# Mutations in a minibinder designed against Cas2

The target was the CRISPR-associated endoribonuclease Cas2 from Thermodesulfobacteriota.

Target sequence: MSELWVITYDISNDKARREVADCLKNYGQRVQYSIFECHISRTELTRLRSEIVSRIEKDDSVRYYFVCKWCEQKIGRQGRGKLTADPDFFRL

Starting binder: SGGLTEEDLLRLLLIFRSHAQEAEDPEDRRVAKANLRQHMRDMEEWRRRKGIEFSSETREALAEGERILRSS

This is the structural model for those sequences.
Amino acid sequence: MSELWVITYDISNDKARREVADCLKNYGQRVQYSIFECHISRTELTRLRSEIVSRIEKDDSVRYYFVCKWCEQKIGRQGRGKLTADPDFFRL
Amino acid sequence: SGGLTEEDLLRLLLIFRSHAQEAEDPEDRRVAKANLRQHMRDMEEWRRRKGIEFSSETREALAEGERILRSS
């Protein structure tokens, strides 16, 4: 079963940051410079975490936020249809 | 450095605040509040790592997040 995960990262090393972003692209879509939305299963999330952990250092930060179905639908509603022509927040 | 900016953090804060405030189902609200709480912790850790102070706008947004977490 796939669920929406919002993933943020703050990685100082440029190469590591690019590698983490490349890894995340296999699982989802970038919505801000260092923020991805990934529709993945818990098994896929475990795999993704393992891949990212091998590429980051102690002072780096990666966070994984589970977004419930209601919240996911609210995000999609705000970014689609005739609701409003609001700025970049609709893409998250 | 690192890619995340105060602006990015503030944007996500406002989204998680909205989820926590507006979710009606108890389980959805619990999850939304957990996300808000964790993101506020991450923002403070980020601020400390960067050695900076948040803008007044961000500080006010964080204070409102605290009020939301204390509400039912």
């Amino acid at each position: 079963m796939s669920e929406l995960w919002v993933i943020t990262y703050d990685i100082s090393n440029d190469k590591a940051r690019r590698e983490v972003a490349d890894c995340l692209k296999n699982y989802g879509q970038r919505v801000q410079y260092s923020i991805f939305e990934c529709h993945i299963s818990r098994t896929e999330l475990t795999r993704l975490r393992s891949e990212i952990v091998s590429r980051i250092e102690k002072d780096d930060s990666v966070r994984y936020y589970f977004v419930c179905k209601w919240c996911e639908q609210k995000i999609g509603r705000q970014g689609r249809g005739k609701l409003t022509a609001d700025p970049d927040f609709f893409r998250l | 450095s690192g890619g995340l900016t105060e602006e990015d953090l503030l944007r996500l804060l406002l989204i998680f605040r909205s989820h926590a405030q507006e979710a009606e189902d108890p389980e959805d609200r619990r999850v939304a509040k957990a996300n808000l709480r964790q993101h506020m912790r991450d923002m403070e850790e980020w601020r400390r790592r960067k050695g900076i102070e948040f803008s007044s706008e961000t500080r006010e947004a964080l204070a409102e997040g605290e009020r939301i977490l204390r509400s039912s």

All structures and binding changes were computed, and none was measured in the laboratory.

## The N-terminal loop and first helix

In the L4F+A23Q candidate, the binder's predicted hold on the target was far weaker. Loop residue Leu4 had rested against target Thr8, Tyr9, Asp10, Ser34 and Ile35, and Ala23, in the loop between the helices, against target Trp70. The candidate could not be placed reliably, leaving it unclear whether either larger side chain fitted.

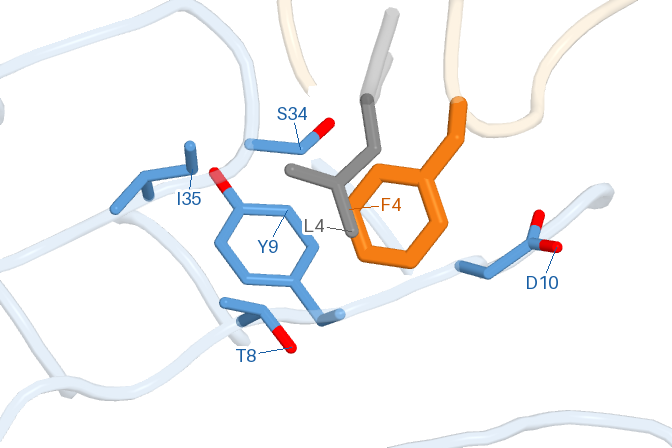
L4F beside target Thr8, Tyr9, Asp10, Ser34 and Ile35, with the old side chain gray, the new one orange and target residues blue. Each close-up shows one of several predicted models, with close polar atoms joined by dashes; the text follows the consensus of the predictions, so the two can differ.

Relative to the starting binder, G2E did not appreciably alter the modelled association. The glutamate formed a salt bridge with target Arg17, while the backbone exchanged a hydrogen bond with target Ile11 for one with Ser34. The starting binder remained the working design.

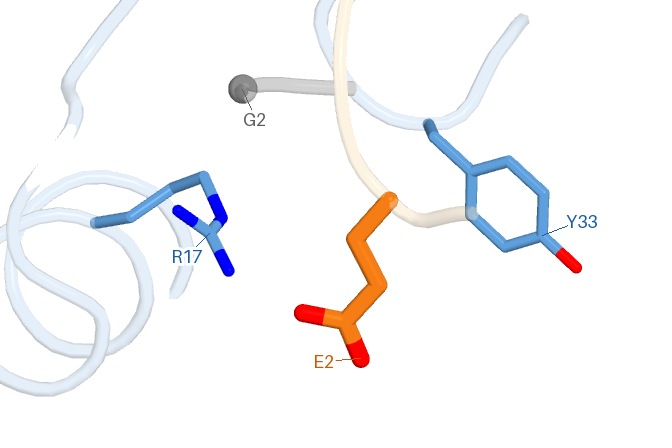
G2E near target Arg17 and Tyr33, with the old binder overlaid on the new pose.

When L12A was introduced, predicted binding declined sharply. Leu12, in the first helix, had packed against target Leu92, and the alanine candidate had no dependable placement. The methyl group was probably too small to preserve the hydrophobic packing.

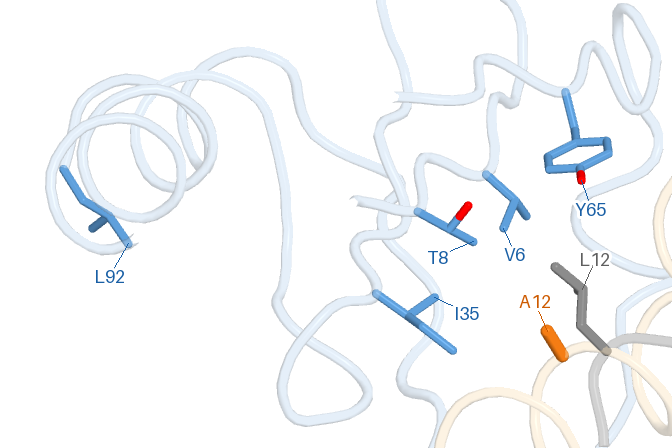
L12A with target Val6, Thr8, Ile35, Tyr65 and Leu92.

The model estimated that G3R boosted binding. Gly3 had only grazed the target, whereas arginine formed a salt bridge with target Asp10, hydrogen-bonded to the Ile11 backbone and lay against Ile11, Ser12 and Arg17. Binder Trp46 also met target Asp10. The added contact apparently outweighed any repulsion from target Arg17, and G3R entered the working design.

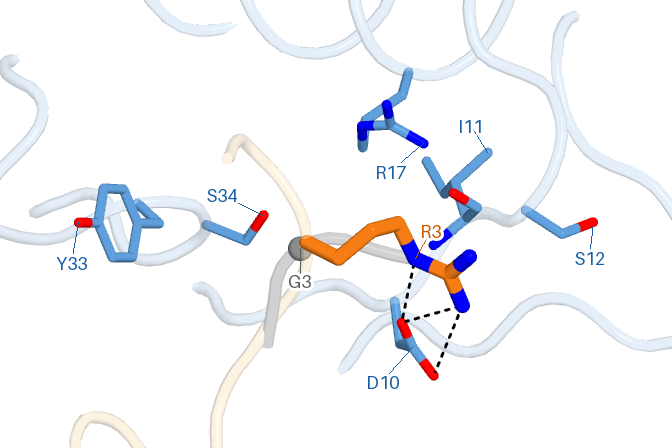
G3R with target Asp10, Ile11, Ser12, Arg17, Tyr33 and Ser34.

## Around target Tyr65

Applied to the working design, F16L was predicted to be highly detrimental. Phe16, in the first helix, had packed against target Tyr65, but leucine made no lasting contact. The binder shifted, and its Arg3 lost the links to target Asp10 and Ile11. Leucine seemed to lack the ring's reach or flat surface, and was not kept.

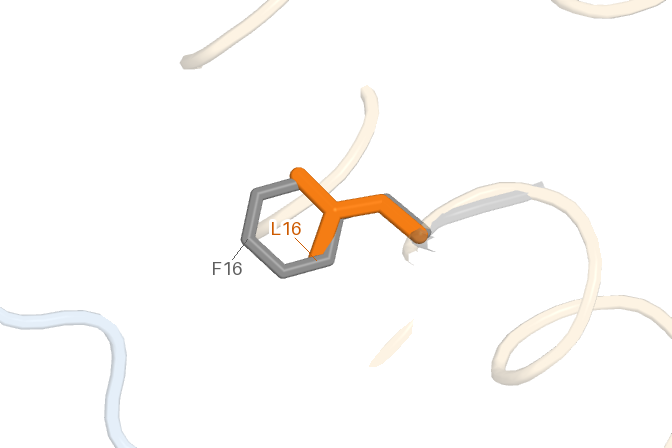
F16L, with the old binder overlaid on the new pose and no target residue near enough to be drawn.

For H39F, the computed verdict was beneficial. Both histidine and phenylalanine at this second-helix position lay against target Tyr65, and the less polar ring may have suited that aromatic surface better. The contacts alone did not explain the gain, since binder Asn35 and Gln38 stopped packing on target Tyr65 and binder Ile15 left target Leu92. H39F was carried forward.

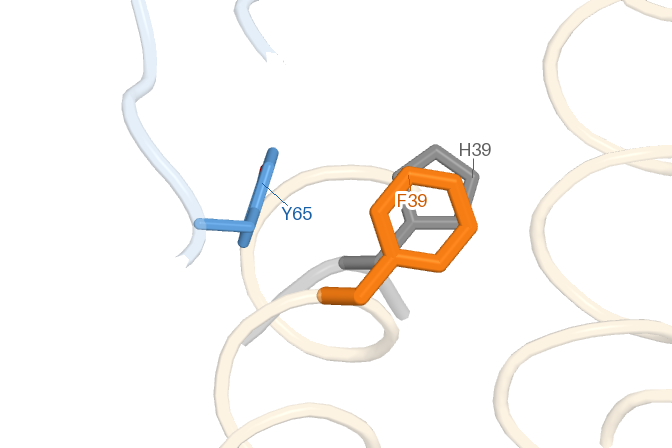
H39F beside target Tyr65.

## Along both helices

In the R11Y+A32Y candidate, the modelled hold was weaker. Arg11 and Ala32 had only brushed target Gln32 and Cys71, respectively, whereas the new tyrosines packed against target Gln32 and Leu83. However, the binder shifted, separating its Leu4 from target Ile35 and its Ile15 from target Phe89 and Phe90. The added bulk may have cost existing hydrophobic packing, and neither mutation was retained.

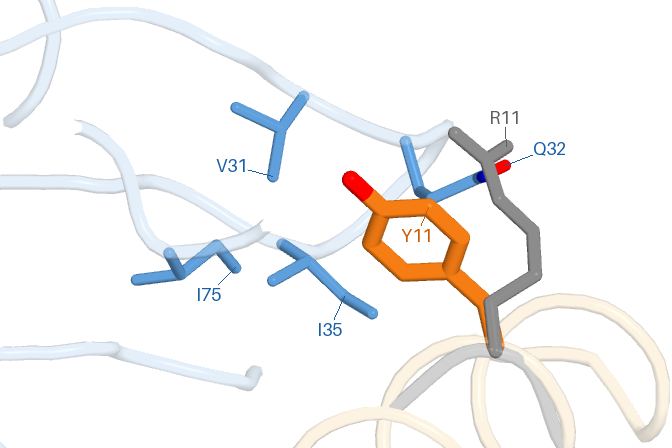
R11Y with target Val31, Gln32, Ile35 and Ile75, the old binder overlaid on the new pose.

Relative to the working design, F16L+A32V greatly weakened the predicted association. Binder position 16 again lost target Tyr65, and Val32 made only glancing contact with target Cys68 and Cys71. The earlier result for F16L alone made it the likelier cause. The pair was discarded.

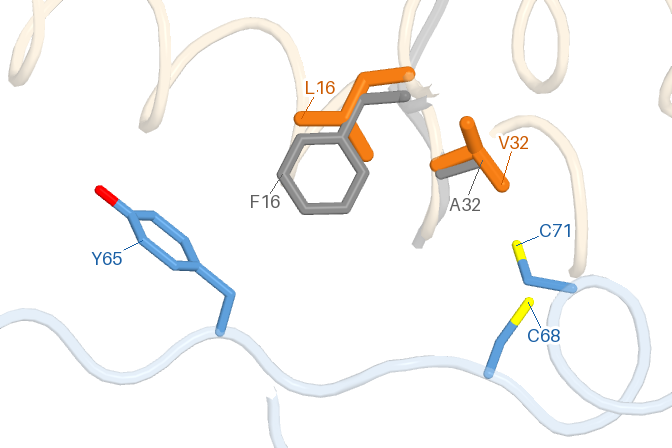
F16L+A32V with target Tyr65, Cys68 and Cys71.

When G2E+V31S was introduced, computed binding improved. Glu2 kept the backbone hydrogen bond to target Ser34 and added packing against Tyr33. In the second helix, Val31 had rested on target Phe66, which the smaller serine hardly reached. G2E had been neutral in the starting binder, but the background now differed and V31S was never tried alone, so neither could be credited. Both joined the working design.

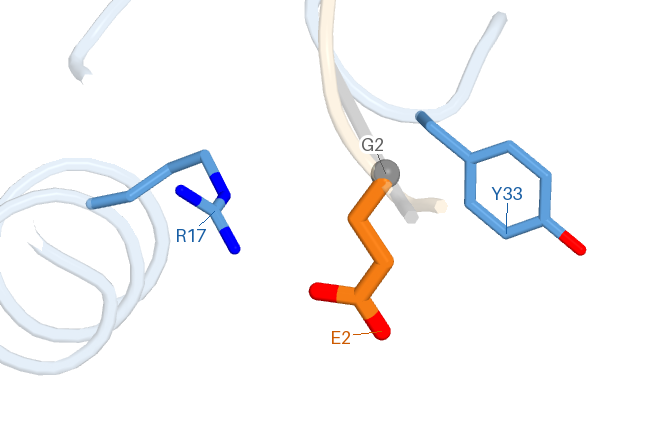
G2E with target Arg17 and Tyr33.

The model estimated that R11T+D28W diminished binding. Threonine lost the faint contact of Arg11 with target Gln32. Asp28, early in the second helix, had touched target Cys68 and Trp70, but tryptophan kept only Trp70, and binder Ser18 lost a hydrogen bond to target Lys74. Either mutation could have been responsible, and both were dropped.

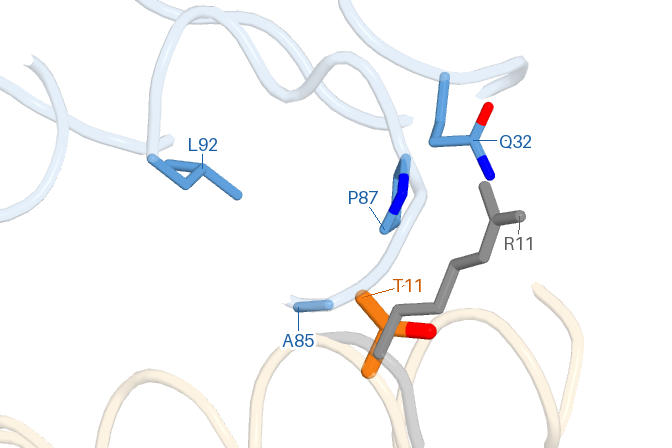
R11T with target Gln32, Ala85, Pro87 and Leu92.

## Around target Asp10

R3A+I15N was predicted to be detrimental. Alanine gave up the arginine's contacts with target Asp10, Ile11, Ser12 and Arg17, and binder Leu4 and Trp46 lost interactions with target Asp10. Ile15 had only skimmed target Leu83, while Asn15 met target Phe89, placing a polar amide against a hydrophobic ring. Both changes were plausible liabilities, and neither was kept.

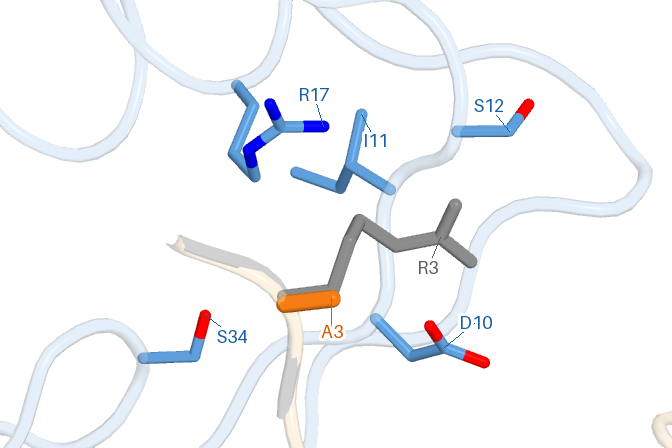
R3A with target Asp10, Ile11, Ser12, Arg17 and Ser34.

The computed verdict on W46F was inconsequential. Trp46, in the second helix, had packed against and hydrogen-bonded to target Asp10. Phenylalanine lacks the indole NH and scarcely touched it, suggesting that these contacts were dispensable. The working design kept tryptophan.

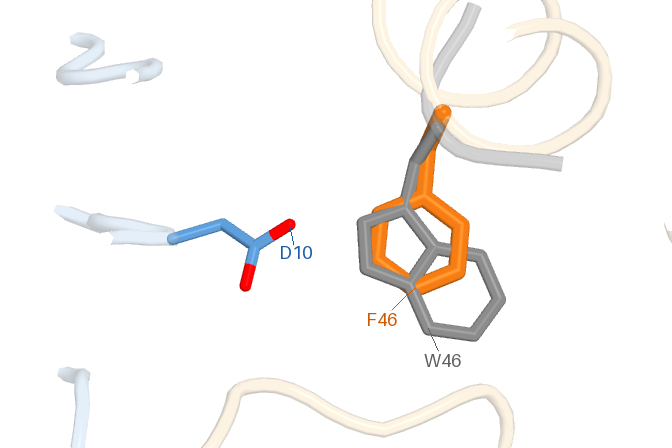
W46F beside target Asp10.

In the R3H candidate, the predicted hold was essentially unchanged. Histidine still lay against target Arg17 but lost the salt bridge to Asp10 and the hydrogen bond to Ile11, while binder Glu2 gained a salt bridge with target Arg18. Position 3 therefore seemed to need a sizeable side chain more than a positive charge, although the new bridge may have compensated. Arg3 stayed.

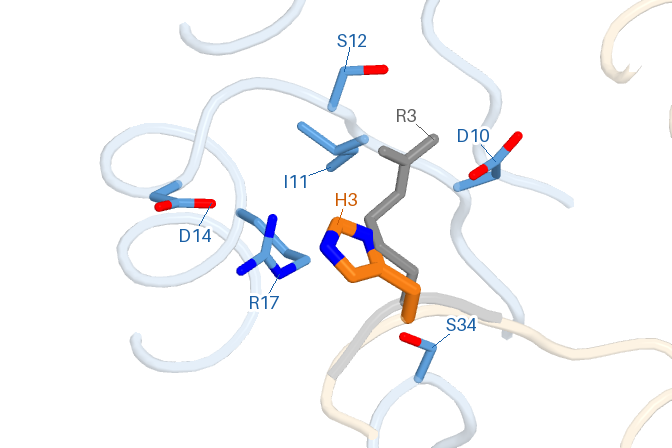
R3H with target Asp10, Ile11, Ser12, Asp14, Arg17 and Ser34.

## The first helix and its flanking loops

Relative to the working design, D8K+H19L strengthened the modelled association. Lys8 kept the aspartate's contact with target Gln32 and added a hydrogen bond to the Tyr33 backbone. Leu19 occupied the histidine's site against target Cys71, Lys74 and Ile75, where a nonpolar side chain may have fitted the largely hydrophobic surface better. Binder Ile15 also regained target Leu92. The mutations were adopted together, their separate contributions unknown.

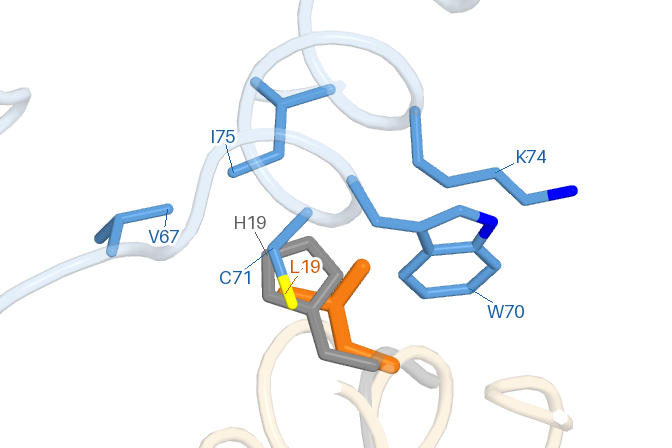
H19L with target Val67, Trp70, Cys71, Lys74 and Ile75.

When E22L+A23N was introduced, predicted binding declined. Leucine could not maintain the salt bridge from Glu22, at the end of the first helix, to target Lys74. Asparagine only brushed target Trp70, against which Ala23 had packed. Either loss could have explained the decline, and the pair was set aside.

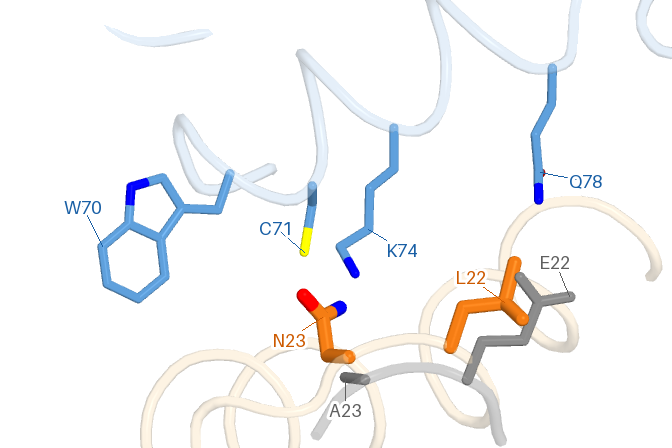
E22L+A23N with target Trp70, Cys71, Lys74 and Gln78.

The model estimated that E2R left binding about the same. Arginine lost the glutamate's salt bridges to target Arg17 and Arg18, but preserved the packing against Tyr33 and the backbone hydrogen bond to Ser34. Charge at this position appeared to matter little, and Glu2 was retained.

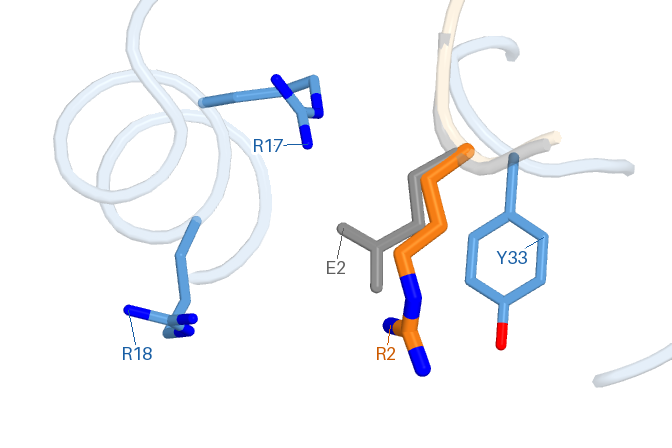
E2R with target Arg17, Arg18 and Tyr33.

## The resulting interface

The best design carried G2E+G3R+D8K+H19L+V31S+H39F. It was predicted to bind far better than the starting binder, with a confidently modelled interface.

Final binder: SERLTEEKLLRLLLIFRSLAQEAEDPEDRRSAKANLRQFMRDMEEWRRRKGIEFSSETREALAEGERILRSS

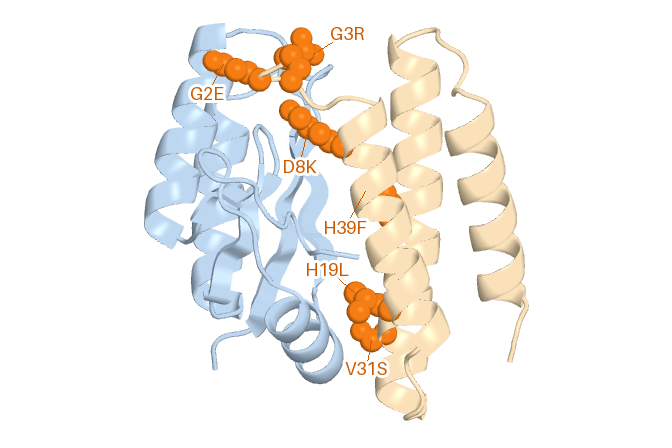
The final complex, with the target pale blue, the binder pale orange and the mutated side chains as orange spheres.

The predictions favored a hydrophobic center, with binder Phe16 and Phe39 against target Tyr65, and binder Leu12 against target Ile35, Phe89 and Phe90. Shrinking Leu12 or Phe16 caused the largest predicted losses among single mutations. Binder Ile15 and Leu19 extended this nonpolar face toward target Leu92 and Ile75, although they were changed only in pairs.

At the edges, the predictions favored arginine or histidine at binder position 3, near target Arg17, and accommodated Lys8 beside target Tyr33. Target Asp10 paired with binder Arg3, Arg49 and Lys50, and target Arg63 with binder Asp42 and Glu45, though only Arg3 among these was varied. The charge at binder position 2 and the Trp46 hydrogen bond appeared optional.

On the weaker evidence of paired mutations, the predictions favored keeping binder Leu4, Glu22 for target Lys74 and a small Ala23 against target Trp70, and avoiding a polar residue at position 15 or bulky aromatics at positions 11, 28 and 32.